# Fitting a minibinder to a LytTR-type domain

How does a small protein grip a surface where greasy and charged side chains lie close together? It has to shield the first kind from water without leaving the second buried and unpaired. That is the problem set here for an 88-residue minibinder by its target, an HTH LytTR-type domain-containing protein from Emticicia.

Target sequence: MKHYKPALPKTQHVAQNLYIMINGIRISISPEEIIYLEASINYTTFHTRNNKFTSAFHLKFFDEVLKEHTYFVRINKSYILNLNYLEALNWKRDTKEVRLADGTMLPISRRRASGIKDMLWKKLNT

Starting binder: DQVERLNEILEFLKRENPDKLIKVIIERDGGNYFPFLKVMGQEGGPGVVFNSLEDVEEFIKQAKDRFNVIKVTKGPPSSKVAYEVEIQ

Predicted starting complex, target first:
């Protein structure tokens, strides 16, 4: 059953899903299901609505792959978040964080904070 | 433009892996063509889809100009794999 009405613009010319390989099996991942991506040393974890999936490609690769989906934003070296799951911001002088719909709190790097501030506040207030 | 999109992703991937072999495996499914990228035995599909063989062949033509393409293998029409492209 649907939890909400999809609000995302339709960007597909055809299928837009990503594919990753897990133990010899291809897993199809819809970008709309991704809550955030998390970097590890040599792989990327997809935190989706239902499950976690791990890709052997670096977060940088997915930053490039997802750049046409404007609701993805890199908030530090370790995380790319989907703005559609942004729930709250903590924007104090010494602490800049996001809270996502699954309760996860993620830090925003000082380097990136000023460049994404308005985008985050705008999304949160709509 | 899916052709340009795939070439941009490959330029990025080659920059991050300058000494590594990259394979592009293009599979047909339901009248469409799905590229899968392999580097160091790792595989992923970058969310690019071609709607025609003509677009696949245009991608390969452009890739030959942009990269050191060392091998292109065309599969027969009945094969799931339409093309394999190797980039060094």
């Amino acid at each position: 059953m649907k939890h909400y009405k999809p609000a995302l613009p339709k960007t597909q010319h055809v299928a837009q899903n990503l594919y990753i390989m897990i133990n010899g099996i291809r897993i199809s991942i819809s970008p709309e299901e991704i809550i955030y991506l998390e970097a590890s040393i040599n792989y990327t974890t997809f935190h989706t609505r239902n499950n976690k999936f791990t890709s052997a490609f670096h977060l940088k690769f997915f930053d490039e792959v997802l750049k046409e989906h404007t609701y993805f934003v890199r908030i530090n070296k370790s995380y790319i978040l989907n703005l559609n799951y942004l729930e709250a911001l903590n924007w104090k002088r010494d602490t800049k964080e996001v809270r996502l719909a699954d309760g996860t709190m993620l830090p925003i790097s000082r380097r990136r904070a000023s460049g994404i501030k308005d985008m985050l506040w705008k999304k949160l207030n709509t | 433009d899916q052709v340009e999109r795939l070439n941009e992703i490959l330029e990025f991937l080659k920059r991050e892996n300058p000494d590594k072999l990259i394979k592009v495996i293009i599979e047909r499914d339901g009248g469409n063509y799905f590229p899968f990228l392999k580097v160091m035995g790792q595989e992923g599909g970058p969310g690019v889809v071609f709607n025609s063989l003509e677009d696949v062949e245009e991608f390969i033509k452009q890739a030959k100009d942009r990269f050191n393409v060392i091998k292109v293998t065309k599969g027969p029409p009945s094969s799931k794999v339409a093309y394999e492209v190797e980039i060094q």

All structures and binding outcomes here are computed predictions, not measurements. Each variant is compared with the template, the best design so far, and every change is made in the binder.

## The first helix

How does Phe12His affect complex formation?

Result: Complex formation is predicted to be disfavoured. Phe12, in the binder's first helix, rests against Lys60, Phe61 and Glu64 of a target helix. The variant cannot be placed reliably on the target, perhaps because the smaller, polar histidine is a poorer cover for these carbon surfaces.

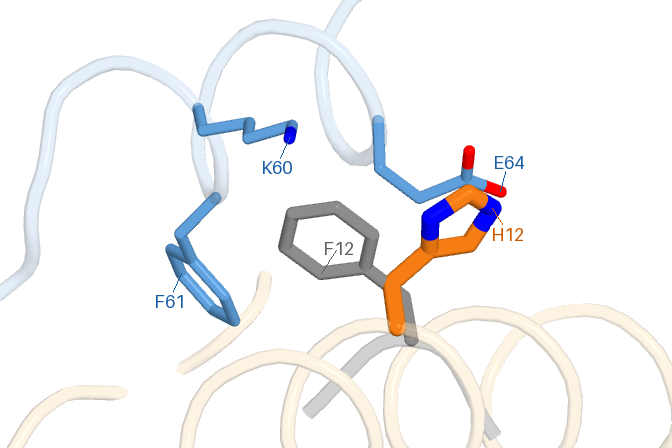
Phe12His, with the old side chain in gray, the new in orange, and target Lys60, Phe61 and Glu64 in blue. These views use one predicted model apiece and draw its polar contacts as dashes; only those that persist from model to model count as bonds in the text.

What does Arg5Ala do to binding?

Result: It erodes predicted binding. Arg5, in the same binder helix, forms salt bridges with target Glu64 and Glu68 and hydrogen bonds to the backbone of Glu64 and Val65. Alanine's methyl group can do neither, and no dependable complex emerges.

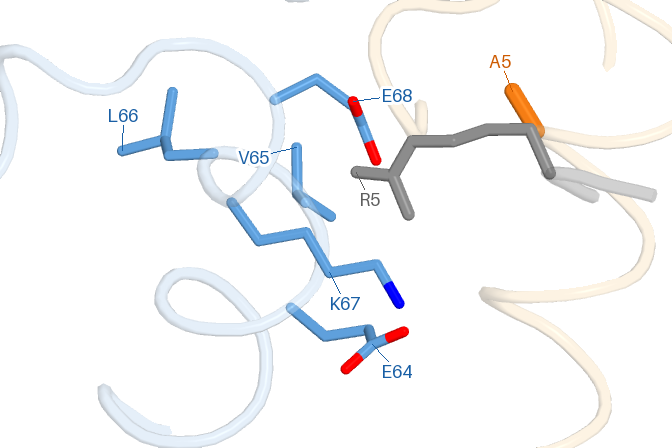
Arg5Ala beside target residues Glu64 to Glu68.

## The binder's strands

Is Phe34Tyr a gain-of-affinity substitution?

Result: No, predicted affinity is essentially unchanged. Phe34, on the binder's second strand, only grazes target Ala15 and Tyr19. Tyrosine settles against Tyr19, but binder Leu13 loses touch with target Phe57, so small gains and losses may cancel. The template keeps phenylalanine.

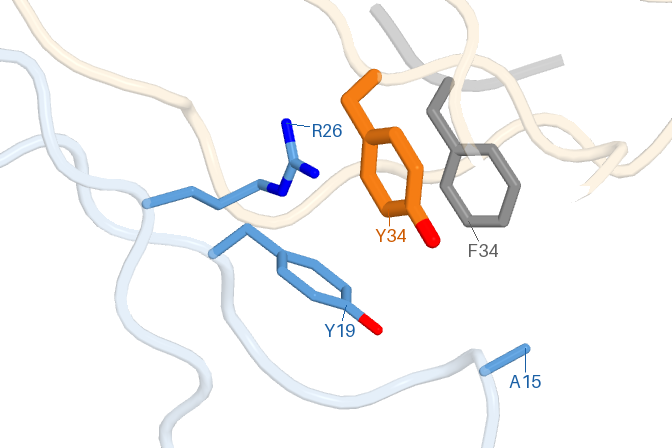
Phe34Tyr with target Ala15, Tyr19 and Arg26.

Which way does affinity move with Glu27Phe + Gln42Tyr?

Result: Steeply downward, in the prediction. Binder Glu27, on the first strand, pairs with target Arg26, while Gln42, on the third, lies against target Ala56. The variant has no trustworthy placement. Either the lost charge or the added bulk could be responsible.

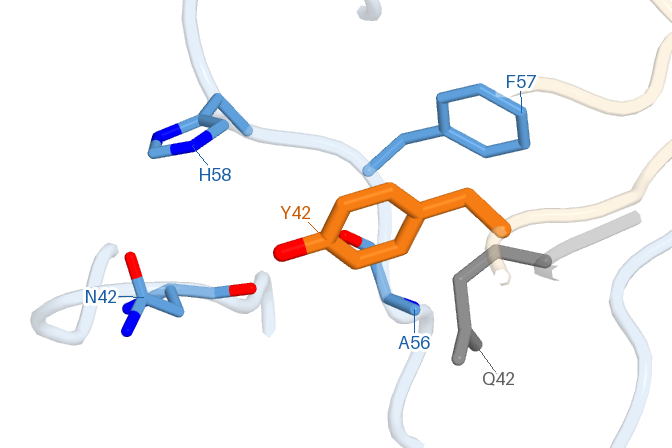
Gln42Tyr, overlaid on the template's pose, near target Ala56, Phe57 and His58.

## Charges along the first helix

Is the binder improved by Glu8Lys?

Result: It appears so; predicted binding strengthens. Binder Glu8 puts a negative charge near target Glu64. Lysine hardly reaches that residue, so the benefit probably comes from relieving repulsion, even though binder Arg5 loses its bonds to Glu64. Lys8 joins the template.

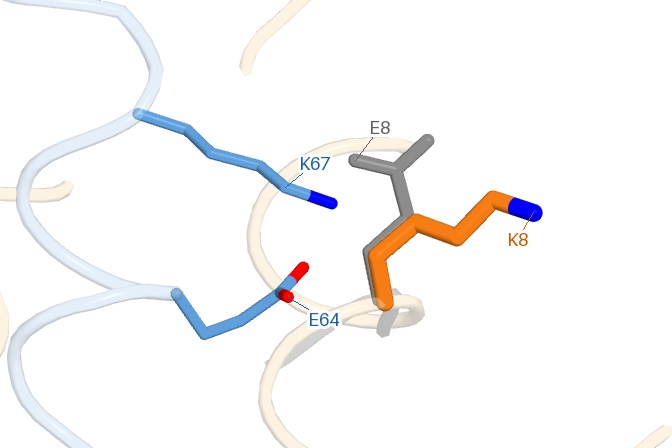
Glu8Lys beside target Glu64 and Lys67.

Is binding preserved, improved or reduced following Arg5His?

Result: Greatly reduced, as modelled. In this template, Arg5 hydrogen bonds to the backbone of target Val65 and pairs with target Glu68. Histidine is shorter and mostly uncharged, which may be why this variant finds no convincing position.

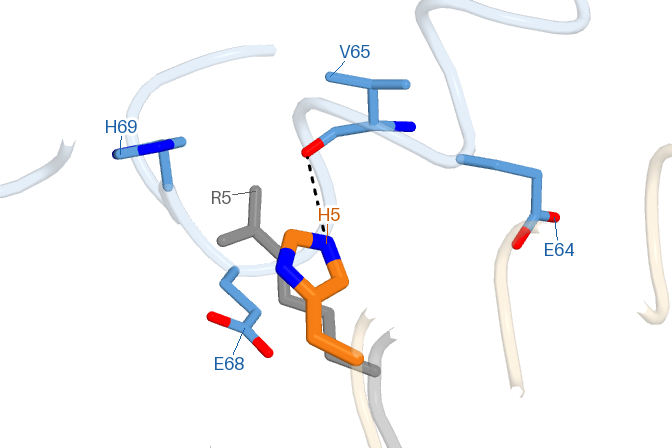
Arg5His with target Glu64, Val65, Glu68 and His69.

What outcome would you expect from Arg5Val?

Result: Complex formation is predicted to be disfavoured. Valine gives up the hydrogen bond and salt bridge, merely brushing target Glu68. The binder also shifts, and its Asp29 replaces its Glu43 as a salt-bridge partner of target Arg26.

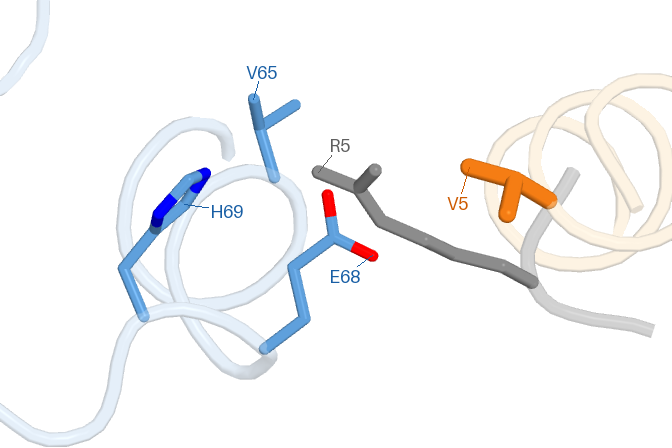
Arg5Val near target Val65, Glu68 and His69.

## The second strand

How does Phe36Leu change binding?

Result: It erodes predicted binding severely. Binder Phe36 lies against target His13, Tyr19 and Arg26, and with leucine the complex becomes uncertain. Leucine is also hydrophobic, so these flat target groups probably favour the broad face of a ring.

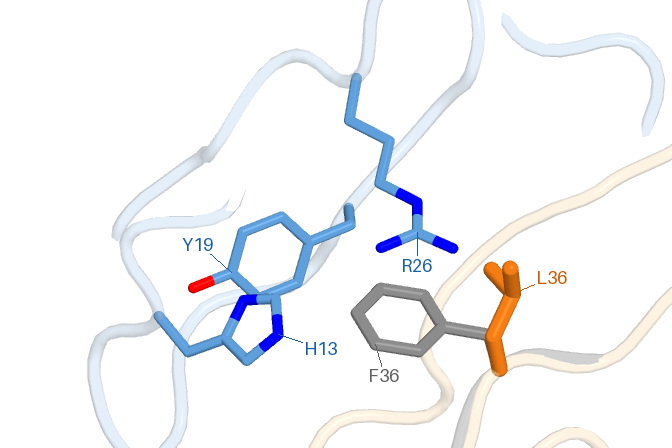
Leucine from Phe36Leu, overlaid on the template's pose, with target His13, Tyr19 and Arg26.

Does Val39Ile bring a gain in affinity?

Result: Yes, predicted affinity improves. Both side chains touch target Phe57, so the contacts alone do not explain the gain, though isoleucine's extra carbon may fill the space more snugly. Ile39 is carried forward with Lys8.

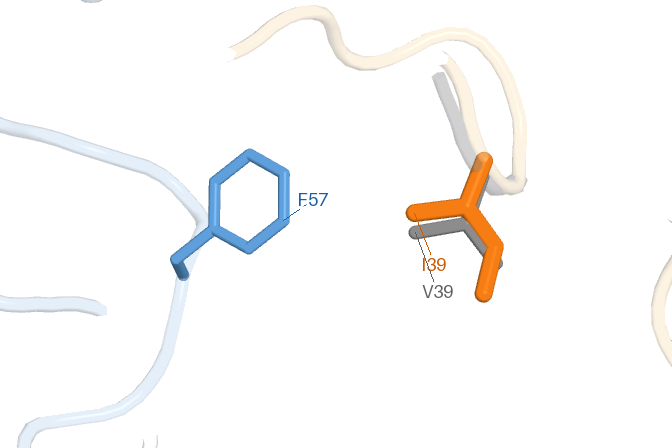
Val39Ile beside target Phe57.

## Around target Glu68 and Arg26

In which direction does affinity move with Gln2His + Arg5Phe?

Result: Sharply downward, by prediction. In the first helix, binder Gln2 hydrogen bonds to target Glu68, whereas His2 makes no lasting contact. Phe5 leans on target Val65 and Glu68 but lacks arginine's hydrogen bond and salt bridge. Both changes remove polar links, so neither can be singled out.

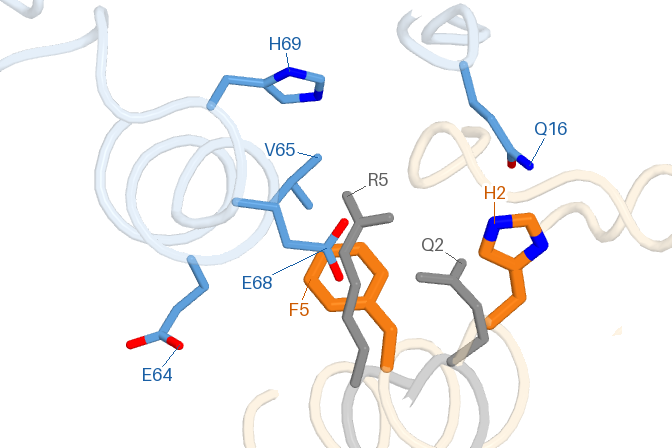
Gln2His + Arg5Phe with target Glu64, Val65, Glu68 and His69.

Does Glu43Gly make a better binder?

Result: It appears not; predicted binding is far worse. Glu43, on the binder's third strand, touches target Met21 and forms a salt bridge with target Arg26. Glycine has no side chain for either job and may also loosen the strand. No reliable bound arrangement is found.

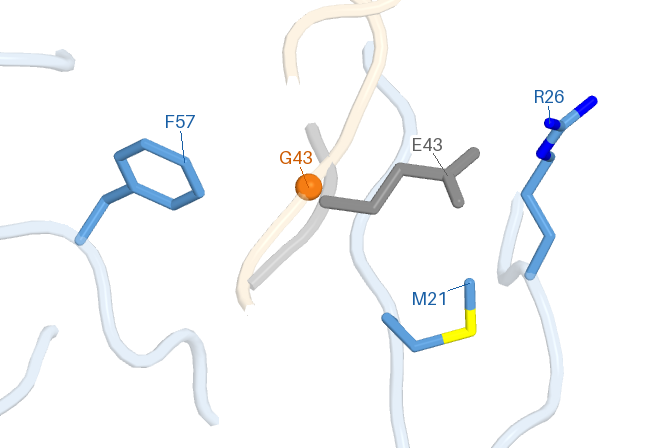
Glu43Gly, overlaid on the template's pose, with target Met21, Arg26 and Phe57.

Does Arg5Lys + Gly30Ser preserve, improve or reduce binding?

Result: Predicted binding is greatly reduced. Lys5 still touches target Glu68 but forms neither the salt bridge nor the hydrogen bond to target Val65, suggesting that charge alone does not reproduce arginine. Binder Lys80 also comes near the like-charged target Arg26. Binder position 30, in a loop, has no stable target contact before or after, though serine could act through the loop's shape.

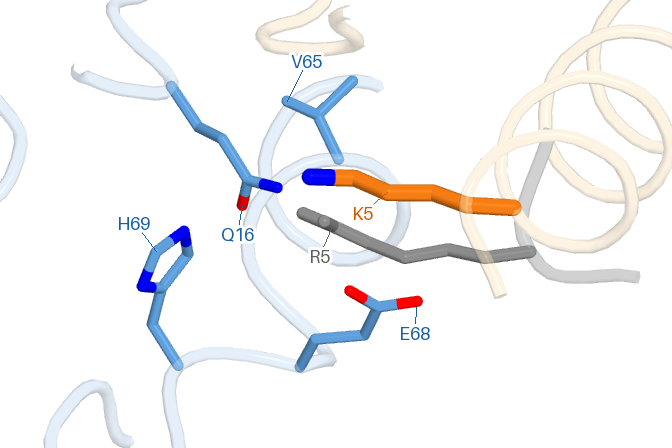
Arg5Lys near target Gln16, Val65, Glu68 and His69.

What happens to complex formation with Phe12Pro + Phe36Pro?

Result: It is predicted to be strongly disfavoured. The binder loses one ring from target Lys60, Phe61 and Glu64 and another from target Tyr19 and Arg26, and its placement becomes doubtful. Proline also lacks the backbone NH that helices and strands use for hydrogen bonding, so the fold itself may suffer.

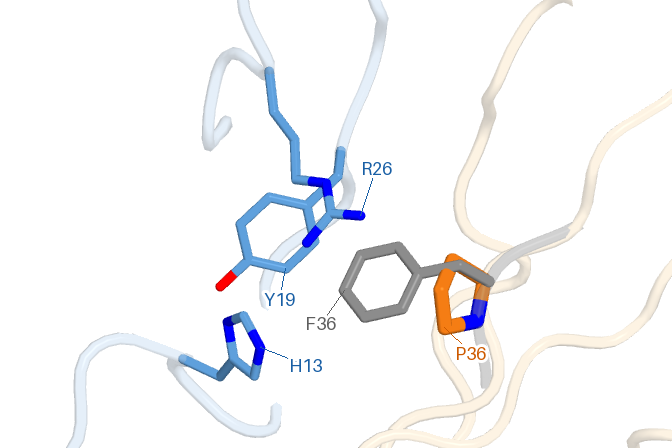
Phe36Pro, overlaid on the template's pose, with target His13, Tyr19 and Arg26.

What does Arg5His do now that the template carries Ile39?

Result: It erodes predicted binding. Histidine hydrogen bonds to target Glu68 and to the backbone of Glu64 and Val65, but arginine's salt bridge is gone. More hydrogen bonds need not make a better interface.

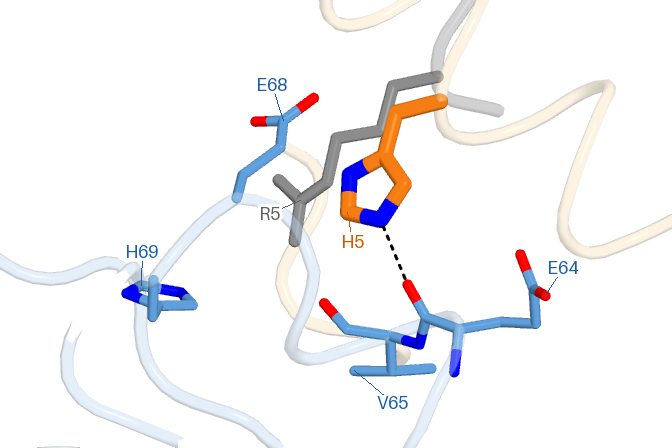
Arg5His in the Ile39 template, with target Glu64, Val65 and Glu68.

## The aromatic patch and its rim

Is Phe34Ile + Gly44Val a gain-of-affinity pair?

Result: Yes, predicted affinity improves greatly. Gly44, on the binder's third strand, only skims target Tyr19 and Phe57, whereas valine nestles against target Phe57, Phe61 and Phe62. Binder position 34 trades contact with target Val14 for a light touch on Tyr19. Target Phe61 gains binder Ile9 as a neighbour and loses Leu37. Filling the aromatic patch is the likeliest explanation, but neither change is tested alone. Both enter the template.

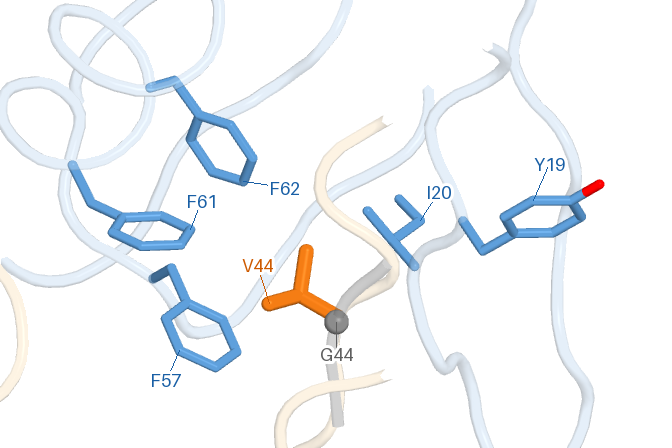
Gly44Val with target Tyr19, Phe57, Phe61 and Phe62.

Where does affinity go with Ile9Phe + Gly47Asn?

Result: Far downward, as computed. Ile9, in the binder's first helix, fits against target Phe61 and Val65, while loop residue Gly47 passes lightly over target Gln16, Asn17 and Leu18. The variant yields no credible complex. Either larger side chain might crowd the interface, or the loop may need glycine's flexibility.

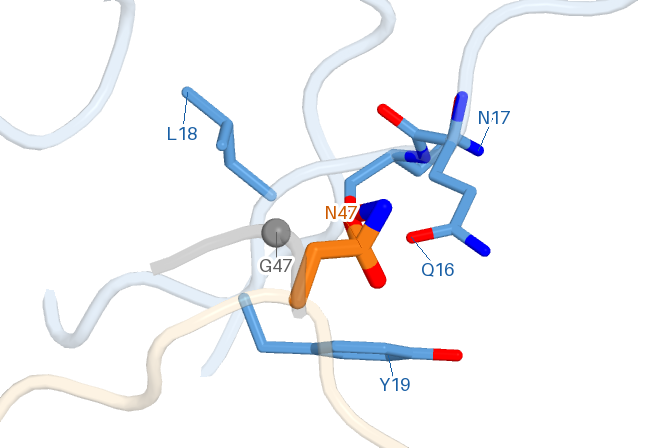
Gly47Asn beside target residues Gln16 to Tyr19.

Is the present template improved by Arg5His?

Result: It appears not; predicted binding stays about the same. Here Arg5 already lacks its salt bridge to target Glu68. Histidine keeps both the contact with that residue and the hydrogen bond to target Val65, so there may be little to lose. Firmer packing elsewhere could also make the position more forgiving. The template retains arginine.

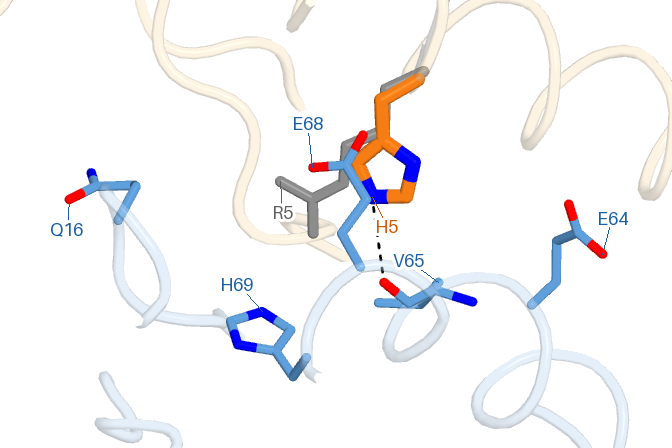
Arg5His in the Ile34 and Val44 template, with target Val65, Glu68 and His69.

## What this target wants

The best design carries Glu8Lys + Phe34Ile + Val39Ile + Gly44Val and is predicted to bind far better than the starting one.

Final binder: DQVERLNKILEFLKRENPDKLIKVIIERDGGNYIPFLKIMGQEVGPGVVFNSLEDVEEFIKQAKDRFNVIKVTKGPPSSKVAYEVEIQ

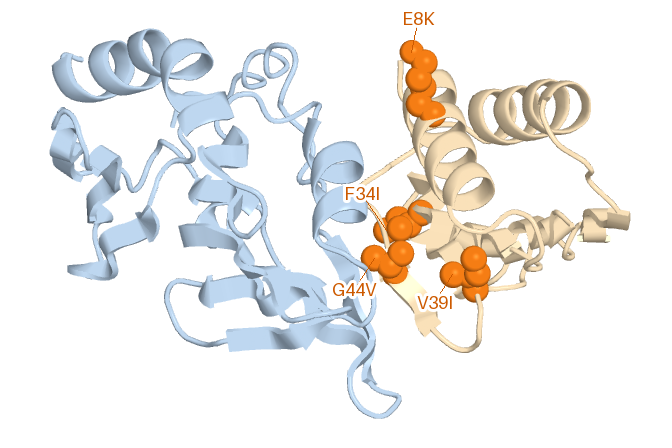
The final complex, with the target pale blue, the binder pale orange, and side chains that differ from the start as orange spheres.

The predictions favour hydrophobic cover for target Phe57, Phe61 and Phe62, supplied by binder Ile9, Phe12, Leu13, Ile39 and Val44, the last tested only alongside Ile34. Next to this patch, they favour an aromatic ring at binder position 36, against target Tyr19 and Arg26, while binder Gly45 hydrogen bonds backbone to backbone with Tyr19.

Around the edge, the favoured designs complement the target's charges. Binder Glu27 and Glu43 face target Arg26, binder Glu16 faces target Lys60, and lysine is preferred to glutamate at binder position 8, near target Glu64. Nothing tried beats arginine at binder position 5, although histidine matches it in the best template.

The predictions argue against shrinking Phe12 or Phe36, stripping the acids that face target Arg26, and putting proline into the contacting helix and strand. They also disfavour enlarging binder positions 9 and 47 together, so added bulk seems to help only where the target leaves room for it.